The site on this target sets a mixed chemical problem. Strands offer a small nonpolar patch that rewards burial, but the loops around it are polar and carry lysines, acids and histidines close together. A binder has to cover the patch while answering charges of both signs. The target is a DUF1637 domain-containing protein from Bacteria, and the sequence below may be one domain of it. The binder is an antibody Fv, with a heavy and a light chain.

Target sequence: MVGEVKNAAGLVFAKDKFNVVKKAGVKGDLITKHNHAEAYIIFTVVKGAVRVFLNDEEIHDLIPGDILYFDGDNYINVEFLEDGEFFVTLIDK
Starting design: VH: DVHLQESGPGLVKPSQSLSLTCYVTGYVFTVGNRWTWIRQFPGNKLEWMGYILSSGKTSYNPSLKNRISITRDTSKNQFFLKLNSVTAEDTASYYCAARGDWEINGLDYWGQGTTLTVSS VL: QIVLTQSPAIMSASPGEKVTLTCSASSTINTANLYWYQQKPGSSPKLWIYSTSNLISGVPARFSGSGSGTSYSLTISSLEAEDGASYFCHQTYKNSNTFGGGTKLEIK

Folding the sequences together gives this model.
């Protein structure tokens, strides 16, 4: 098959030039600070609302349909403001 | 789960090259997990040697950059270390390692290590 | 390359004691890029603490990590015999990827 359809949380796609991870959480869940120096990051919200912190001080409150781009050299942490789901696409530099 | 295993010759003569293979088994092989070589000298000091990304881009320890090559074959779930012009100082246990979780930037997965001796 | 210094190379302590292992960096690093590994003889290193203070699943609660800037530590609140091992700090800040020289913790 040439197409793959997936929707479960976790590692969704692991391909030669990119990875896609799906995160799901409940209100109050936290994703701890980390970075992905080898990648460009595309962060796509599909359910609920999340607060993204970039380098501690830059804050983005994101809702479904919002897409956020940043260089993976920067540090991210996330708080779920509502029960929610988002995708992280990691594109190798 | 993911399993890593080193394989190599055990003994190499001075001035020759060492070549090691890391076999990766388990479930879906992830791209972008820094595919890493670490060595541990007699006396227990650890040294990061380098890694290769899924794109094929490499990052090497500056002290090794003129002698080291890391390559991969994603179709076989393998990656390789080549170290040229070895001396007795390259005698060590060699580990392959990888980052497993997107939130954890440490090395979650390690092989058991393989000892390589450089001797006449 | 950022140098991580762990001193002393060997430390001895008795069960029940509080033990603190230190790791000094030659320049400021981000706390998200500082890790600790435990290694027992005959085994490969195991990731023990990540991002300075977060315990890997299965690591006993008596372990903790702290630090910022150039000064980092791993603390065992009440030492147990099974904690005898070598402990290494590791950092991946920017273009540097280095390990400390390790501290061997011996149980009296």
């Amino acid at each position: 098959m040439v197409g793959e359809v997936k929707n479960a949380a976790g590692l969704v796609f692991a391909k030669d030039k990119f990875n896609v991870v799906k995160k799901a959480g409940v209100k109050g869940d936290l994703i701890t600070k980390h970075n992905h120096a080898e990648a460009y990051i595309i962060f796509t919200v599909v359910k609920g609302a999340v607060r993204v912190f970039l380098n501690d001080e830059e804050i983005h409150d994101l809702i479904p349909g919002d897409i956020l781009y940043f260089d993976g050299d920067n540090y991210i942490n996330v708080e779920f403001l509502e029960d929610g789901e988002f995708f992280v696409t990691l594109i190798d530099k | 789960d993911v399993h890593l295993q080193e394989s190599g010759p055990g003994l190499v003569k001075p001035s020759q090259s060492l070549s090691l293979t890391c076999y990766v088994t388990g479930y879906v092989f992830t791209v972008g997990n820094r595919w890493t070589w670490i060595r541990q000298f007699p006396g227990n000091k650890l040294e990061w040697m380098g890694y290769i990304l899924s794109s094929g881009k490499t990052s090497y320890n500056p002290s090794l950059k003129n002698r080291i090559s890391i390559t991969r074959d994603t179709s076989k779930n393998q990656f390789f270390l080549k170290l040229n012009s070895v001396t007795a100082e390259d005698t060590a246990s060699y580990y392959c390692a990888a980052r497993g979780d997107w939130e954890i930037n440490g090395l979650d997965y390690w092989g058991q290590g393989t000892t390589l001796t450089v001797s006449s | 390359q950022i140098v991580l210094t762990q001193s002393p190379a060997i430390m001895s302590a008795s069960p029940g004691e509080k033990v603190t292992l230190t790791c000094s960096a030659s320049s400021t690093i981000n706390t998200a890029n500082l890790y600790w590994y435990q290694q027992k003889p005959g085994s490969s290193p195991k990731l023990w603490i990540y991002s300075t203070s977060n315990l890997i699943s299965g690591v006993p609660a008596r372990f903790s990590g702290s630090g910022s800037g150039t000064s980092y530590s791993l603390t065992i609140s009440s030492l147990e015999a099974e904690d005898g091992a070598s402990y290494f700090c590791h950092q991946t800040y920017k273009n540097s990827n280095t390990f400390g020289g390790g501290t061997k913790l011996e149980i009296k």

Numbering runs sequentially along each chain, so it does not follow antibody schemes. Both the structures and the rankings here are computer predictions, judged at the interface; nothing has been measured.

In the starting design, the first reference, heavy W102 covers target L11, N19, V21, H36 and L90. Beside it, heavy E103 forms a salt bridge with target K23, and heavy N105 hydrogen-bonds to target N35. Heavy R34 and R99 both pair with target E38. The light chain works mainly through its first loop, where N30, A32 and N33 gather around target Y75.

## Mutant 1: heavy 55 and 99, light 32

Three replacements come together: S to H at position 55 and R to H at position 99 in the heavy chain, and A to W at position 32 in the light chain. In the reference, S55 makes a backbone hydrogen bond to target D92, R99 holds a salt bridge with E38, and A32 sits against K33 and Y75.

This mutant ranks worse than the reference. H55 reaches E38 and D92, and W32 adds D56 to its neighbours, but H99 has no steady contact. The pose also shifts, and the salt bridge from heavy R34 to E38 disappears. Larger side chains may be disturbing a close fit, though the three effects cannot be separated.

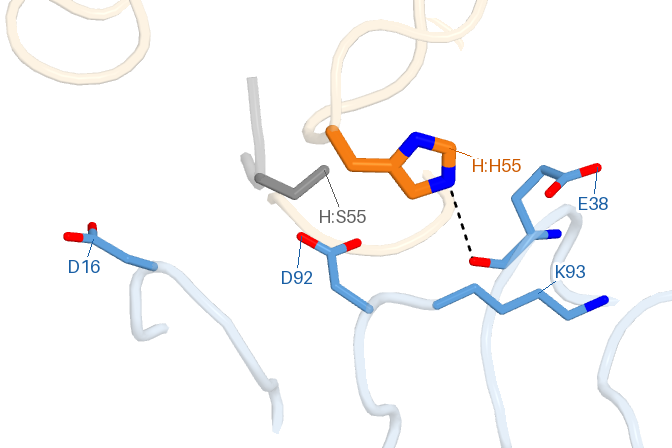
Heavy S55H near target D16, E38, D92 and K93, with the old side chain in gray, the new one in orange and target residues in blue. Each close-up shows one of several predicted models, with close polar atoms joined by dashes; the text goes by what most predictions agree on, which may be fewer bonds.

## Mutant 2: heavy 53, 54 and 103

The heavy chain takes L to N at position 53, S to R at position 54 and E to Y at position 103. L53 packs against target E38, S54 only grazes K15, D16 and D92, and E103 pairs with K23 while lying against I31 and H34.

Predicted binding is essentially unchanged, and the reference stays. Y103 keeps I31 and H34 but gives up the salt bridge, and N53 loses its contact. R54 gains a hydrogen bond to N19 and packs on A14. These gains plausibly offset the losses.

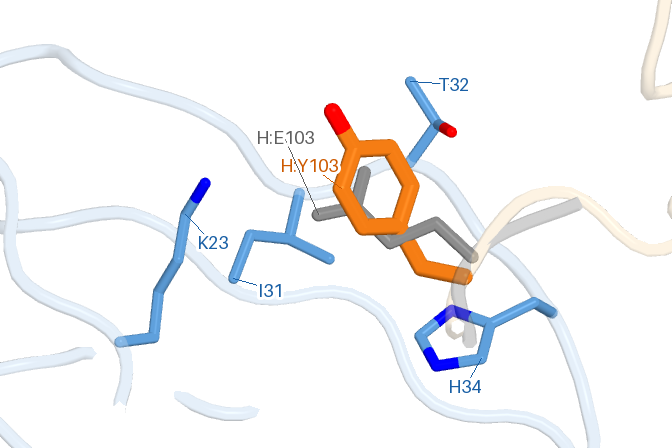
Heavy E103Y near target K23, I31, T32 and H34.

## Mutant 3: heavy 29 and 55, light 33

Here F to L at position 29 and S to T at position 55 in the heavy chain join N to F at position 33 in the light chain. F29 has no steady target contact. S55 has its backbone bond to D92, and light N33 hydrogen-bonds to target N35 and Y75.

The mutant ranks far worse. The model cannot settle on a reliable placement, so no new contacts can be read. Phenylalanine cannot replace the side-chain hydrogen bonds of N33, which may contribute, but the other two replacements are not cleared.

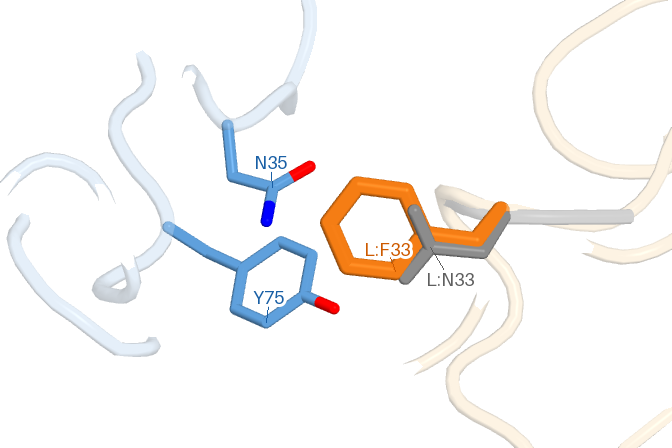
Light N33F laid onto the earlier design's pose, near target N35 and Y75.

## Mutant 4: heavy 29 and 102, light 93

F to L at heavy position 29 returns, now with W to R at heavy position 102 and Y to L at light position 93. W102 is the broad contact over L11, N19, V21, H36 and L90. Light Y93 brushes Y75.

By the model, this mutant is much less likely to bind, and its pose is too uncertain to interpret. Arginine puts a positive charge where tryptophan covers a largely nonpolar patch, a likely problem. Because the edits arrive together, the share of each stays open.

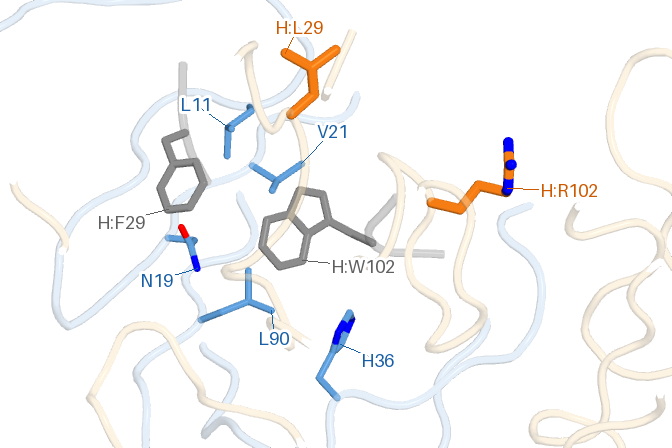
Heavy W102R and F29L laid onto the earlier design's pose, near target L11, N19, V21, H36 and L90.

## Mutant 5: light 32

A single replacement, A to G at position 32 of the light chain, removes one methyl group. In the reference, that alanine packs on target K33 and Y75.

The model predicts weaker binding. G32 merely skims K33 and H34, and its contact with Y75 is gone. New contacts appear elsewhere: heavy W102 makes a backbone hydrogen bond to H36, light S51 bonds to the backbone of K33, and light N54 packs on T32. They do not rescue the ranking, which suggests that even the small nonpolar surface of alanine is useful here.

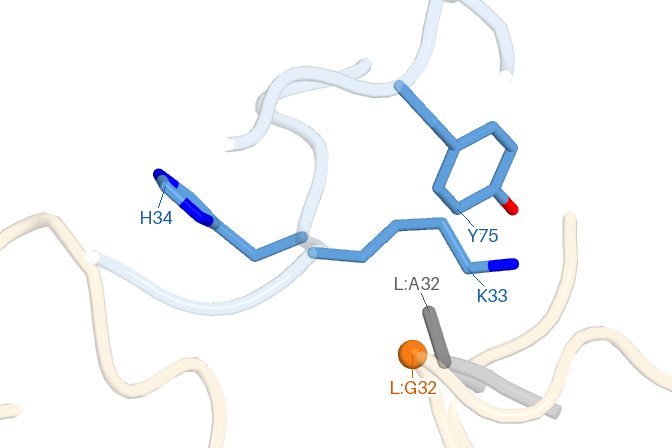
Light A32G near target K33, H34 and Y75.

## Mutant 6: heavy 103

E to R at heavy position 103 is the only replacement. It reverses the charge of the residue that pairs with target K23 and lies against I31 and H34.

The result is a large drop: the mutant ranks far worse, without a dependable pose. The likely reason is repulsion, since arginine and K23 are both positive. With tyrosine at this position, in mutant 2, there is no such clash of charge.

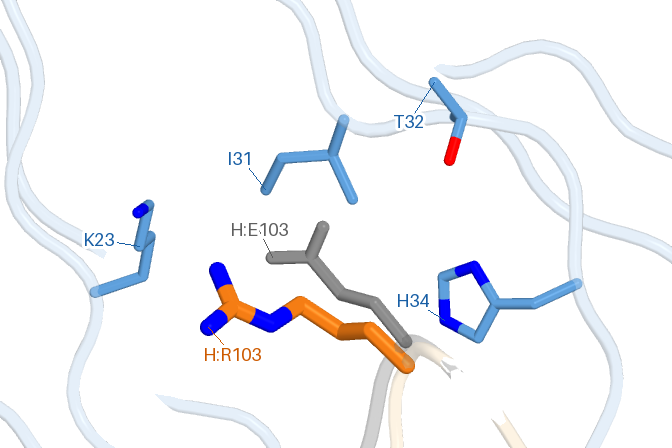
Heavy E103R near target K23, I31, T32 and H34.

## Mutant 7: light 33

The light chain alone changes, with N to T at position 33. The asparagine hydrogen-bonds to target N35 and Y75 and also packs on Y75.

This mutant is predicted to bind much more weakly, and the model is unsure where the binder sits. Threonine is also polar and able to hydrogen-bond, so polarity by itself does not secure this position. The contacts offer no firmer explanation.

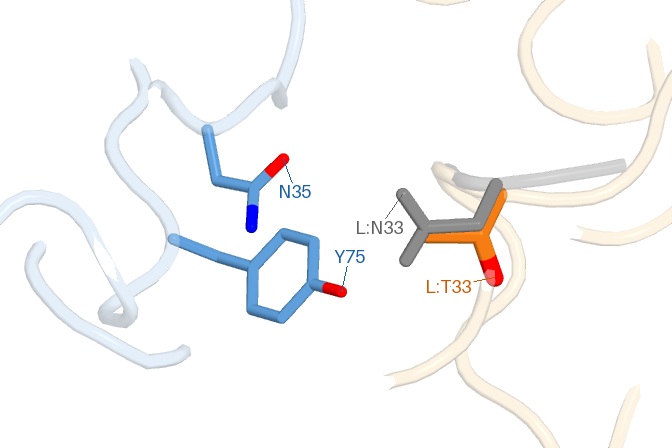
Light N33T near target N35 and Y75.

## Mutant 8: heavy 53, 55 and 103

Three heavy-chain replacements are combined: L to V at position 53, S to F at position 55 and E to D at position 103. The old residues touch E38, D92, and the group of K23, I31 and H34, respectively.

Predicted binding is reduced. V53 still packs on E38, and F55 packs on K17 and D92. D103 keeps only H34. Aspartate has the same charge as glutamate but is shorter, which may explain the lost salt bridge with K23. Heavy W102 gains a backbone bond to H36, while N105 loses its bond to the backbone of N35.

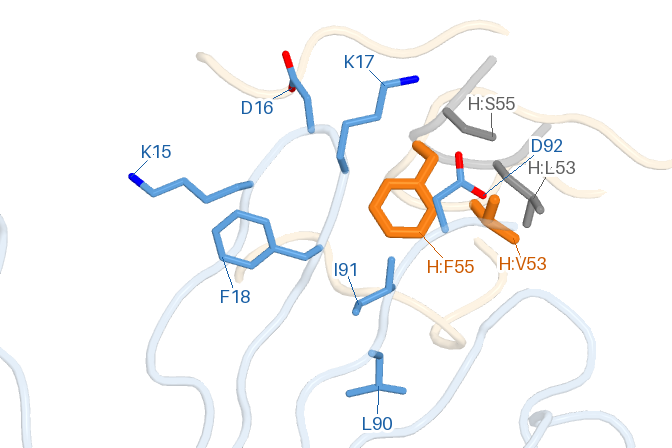
Heavy S55F and L53V near target K15, D16, K17, F18, L90, I91 and D92.

## Mutant 9: heavy 55, light 54 and 93

S to V at heavy position 55 is paired with N to G at position 54 and Y to S at position 93 in the light chain. S55 contacts D92, partly through its backbone, while light N54 and Y93 only graze T32 and Y75.

The mutant falls far below the reference, and its interface cannot be trusted. Valine is nonpolar and faces an acid here, which may be unfavorable, but the trio does not show which replacement matters most.

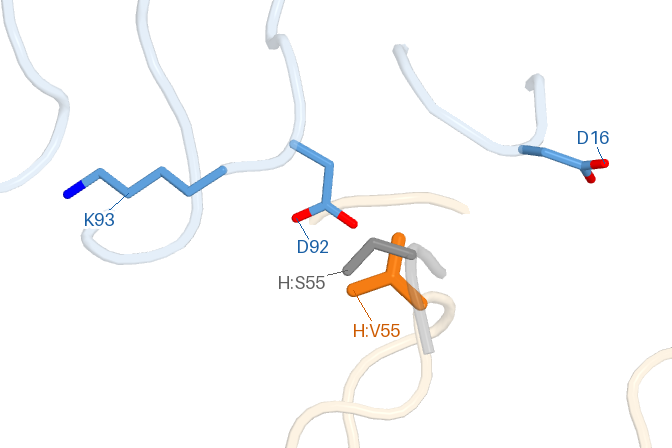
Heavy S55V near target D16, D92 and K93.

## Mutant 10: light 33

Position 33 of the light chain changes again, alone, this time from N to D. The asparagine's partners are still target N35 and Y75.

This mutant ranks better and becomes the reference, so light D33 is carried forward. D33 keeps the hydrogen bond and packing with Y75 but gives up N35. Aspartate is close to asparagine in size and adds a negative charge, which may suit a neighbourhood that includes target K33, although no salt bridge is predicted.

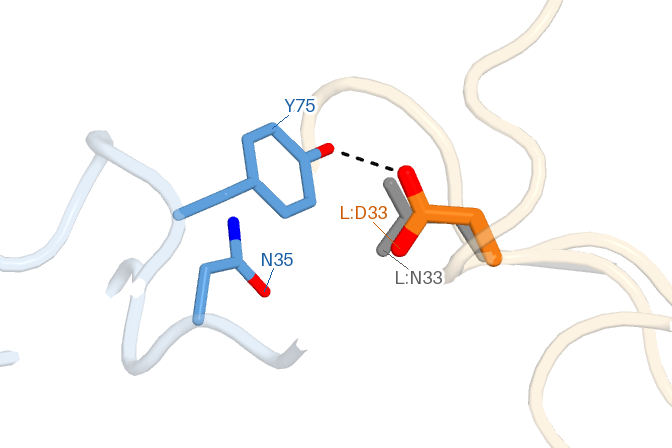
Light N33D near target N35 and Y75.

## Mutant 11: heavy 28 and 102, light 50

On the new reference, the heavy chain takes V to F at position 28 and W to I at position 102, and the light chain takes Y to L at position 50. V28 grazes L11, W102 packs on L11, N19 and V21, and Y50 grazes T32.

The mutant is less likely to bind, by the model. I102 packs on V21, H36 and L90 and adds a backbone bond to H36, but it leaves L11 and N19. F28 finds no steady partner, and L50 touches T32 as lightly as before. Isoleucine is nonpolar but smaller than tryptophan, so reduced coverage is a plausible factor.

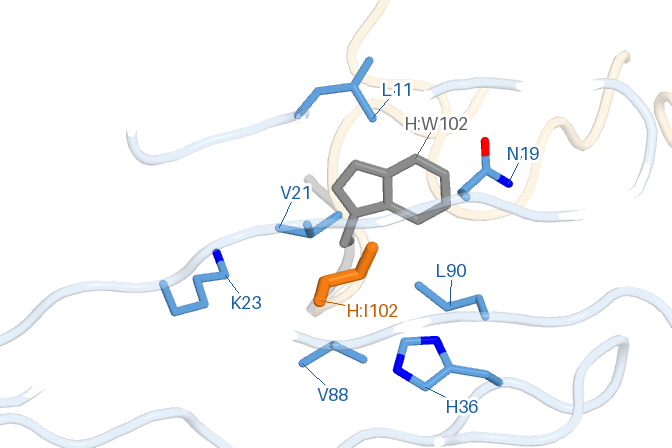
Heavy W102I near target L11, N19, V21, K23, H36, V88 and L90.

## Mutant 12: heavy 30 and 34, light 93

T to G at position 30 and R to S at position 34 in the heavy chain accompany Y to V at position 93 in the light chain. T30 packs on A14, R34 forms the salt bridge with E38, and Y93 grazes Y75.

The ranking stays about level, and the reference is kept. G30 only brushes A14 and N19, while S34 and V93 have no steady contact. Losing a salt bridge without a predicted penalty suggests that the pairing of R34 with E38 contributes little, unless another replacement compensates.

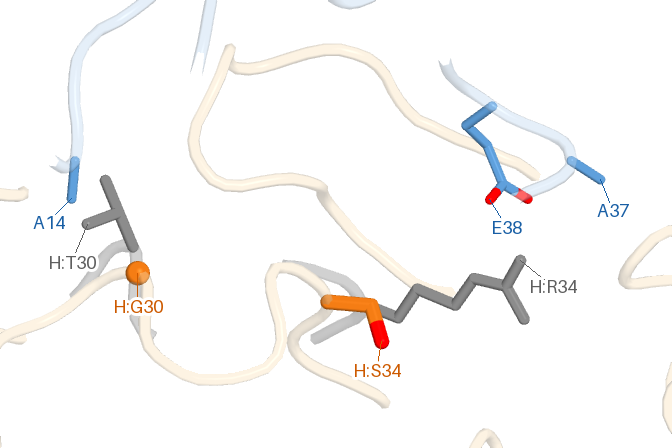
Heavy T30G and R34S near target A14, A37 and E38.

## Mutant 13: heavy 30 and 55, light 30

The heavy chain takes T to F at position 30 and S to E at position 55, and the light chain takes N to Y at position 30. Heavy T30 packs on A14 and S55 on D92. Light N30 hydrogen-bonds to K33 and packs on Y75.

Binding is predicted to weaken greatly, with no pose firm enough to describe. E55 brings a negative charge toward D92, so repulsion is a reasonable suspicion. The two new aromatic residues could equally be involved.

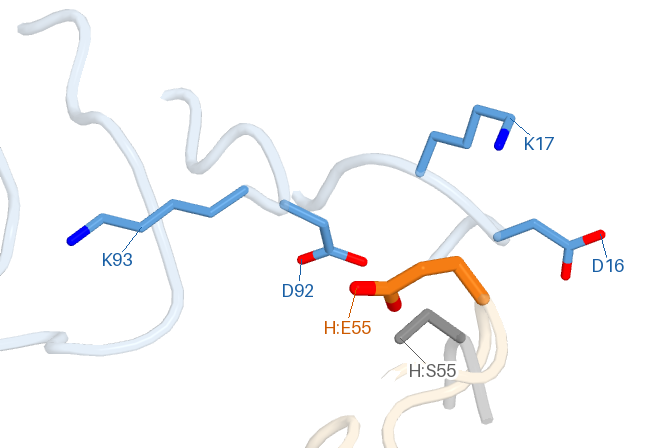
Heavy S55E near target D16, K17, D92 and K93.

## Mutant 14: heavy 35, 54 and 105

Three heavy-chain replacements arrive together: W to L at position 35, S to H at position 54 and N to Q at position 105. Neither W35 nor S54 has a steady target contact. N105 hydrogen-bonds to N35, both to its side chain and to its backbone.

The model predicts tighter binding, and L35, H54 and Q105 all join the reference. H54 now hydrogen-bonds to the backbone of D16 and packs on D92, while Q105 keeps only the bond to the backbone of N35. Nearby, V28 packs on L11, and T30 gains N19 and a bond to the backbone of K15. Histidine's larger polar side chain may help by reaching the acidic loop, but the gain belongs to the trio.

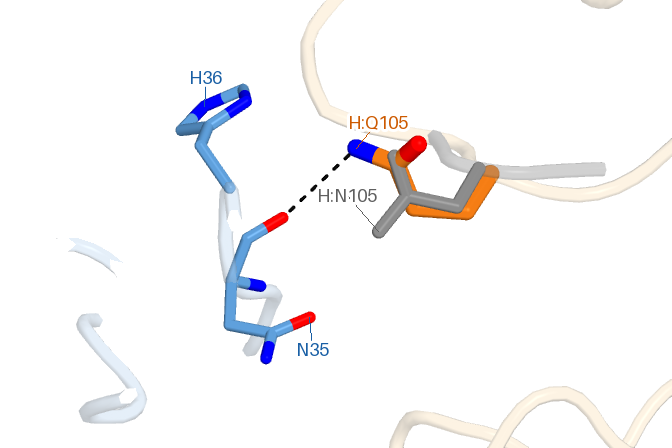
Heavy N105Q near target N35 and H36.

## Mutant 15: heavy 55

S to M at heavy position 55 is tested alone. In the current reference, this serine just touches D92.

The mutant ranks worse. M55 packs on D16, so it gains a contact and still loses ground. A long nonpolar side chain beside an acid is a poor chemical match, which is the likeliest reading.

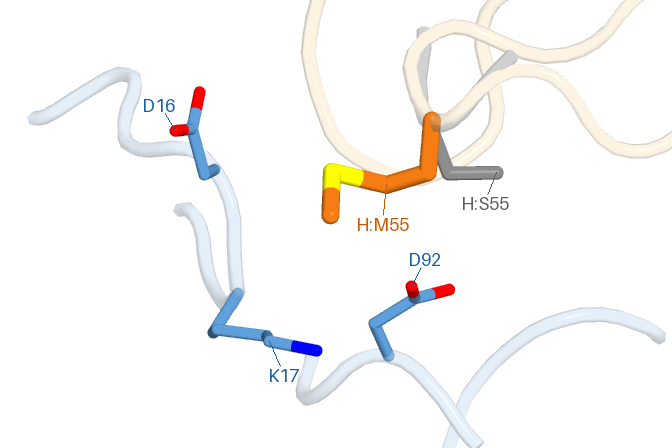
Heavy S55M near target D16, K17 and D92.

## Mutant 16: heavy 53 and 99, light 50

L to M at position 53 and R to Q at position 99 change the heavy chain, and Y to L at position 50 changes the light chain. L53 packs on E38, R99 now only brushes H36, and Y50 packs on T32.

The drop in rank is large. M53 still packs on E38, but Q99 and L50 have no steady contact. Heavy K57 gains a salt bridge with E38 and H54 packs on D16, while T30 loses its bond to the backbone of K15. These modest changes do not account for so large a fall.

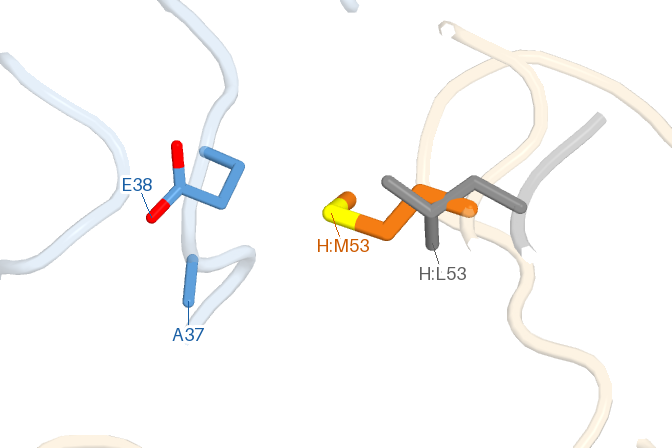
Heavy L53M near target A37 and E38.

## Mutant 17: heavy 51 and 54, light 50

Y to P at position 51 and H to M at position 54 in the heavy chain are joined by Y to F at position 50 in the light chain. Y51 grazes E38, H54 bonds to the backbone of D16 and packs on D92, and Y50 packs on T32.

The mutant is predicted to bind more weakly. The pose shifts, M54 only skims A14, and T30 loses A14, N19 and its bond to K15. F50 still packs on T32. Methionine cannot supply histidine's hydrogen bond, which may matter, though proline at position 51 could also alter the loop.

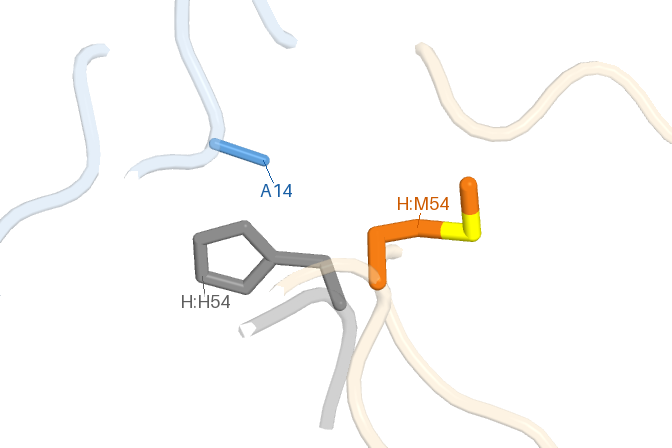
Heavy H54M, with the old binder laid onto the new pose, near target A14.

## Mutant 18: heavy 102

A lone replacement, W to F at heavy position 102, exchanges one aromatic residue for a smaller one. In the reference, W102 packs on V21 and H36.

Predicted binding is about the same, so W102 stays. F102 packs on L11 and V21. The ring remains nonpolar and aromatic, which seems enough to hold the patch.

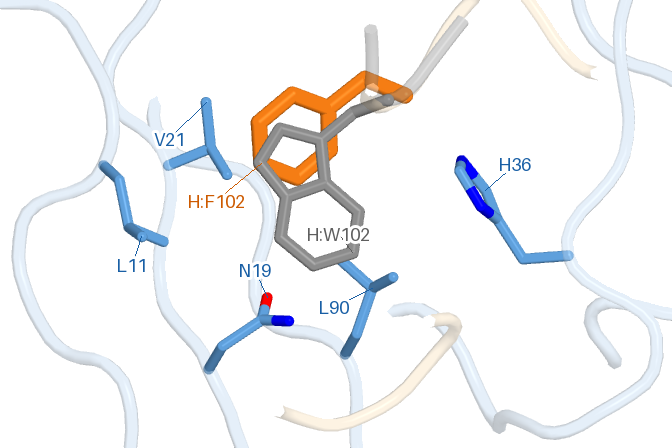
Heavy W102F near target L11, N19, V21, H36 and L90.

## The best design

The best design is the reference set by mutant 14. It differs from the start by light N33D and heavy W35L, S54H and N105Q. It ranks far better than the starting design, although confidence in its predicted interface is only moderate.

Final design: VH: DVHLQESGPGLVKPSQSLSLTCYVTGYVFTVGNRLTWIRQFPGNKLEWMGYILHSGKTSYNPSLKNRISITRDTSKNQFFLKLNSVTAEDTASYYCAARGDWEIQGLDYWGQGTTLTVSS VL: QIVLTQSPAIMSASPGEKVTLTCSASSTINTADLYWYQQKPGSSPKLWIYSTSNLISGVPARFSGSGSGTSYSLTISSLEAEDGASYFCHQTYKNSNTFGGGTKLEIK

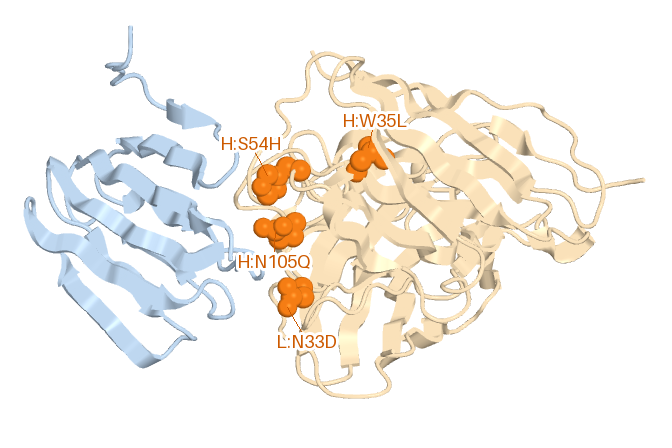
The whole final complex, with the target in pale blue, the binder in pale orange and the side chains that differ from the start as orange spheres.

## What this target wants from a binder

The predictions favor a large aromatic residue at heavy position 102, over the patch around target V21. Phenylalanine alone holds level with tryptophan, whereas isoleucine and arginine both appear in mutants that lose. Next to it, heavy position 103 faces K23 and favors glutamate. Arginine alone is far worse, so positive charge is best avoided there. Tyrosine is tolerated in one combination, so the salt bridge may not be essential.

Light position 33, beside Y75, is exacting. Aspartate alone improves on asparagine, threonine alone is far worse, and phenylalanine sits in a failing trio. At light position 32, alanine is favored: glycine alone loses, and tryptophan loses in company.

Heavy position 55, near D92, favors a small serine. Methionine alone ranks worse, and every other substitute there belongs to a losing combination. Heavy position 54 appears to suit a polar side chain that can reach the D16 loop. Histidine arrives with a gain and methionine with a loss, but both come in combinations. Glutamine at heavy position 105 shares in that same gain, so its own value is unproven.

Salt bridges to E38 look less decisive, since R34 can be replaced in a mutant that stays level. The broader lesson is that added contacts do not guarantee a better rank. What the predictions favor is an aromatic residue on the patch, no positive charge facing K23, and compact, well-matched side chains around Y75 and D92.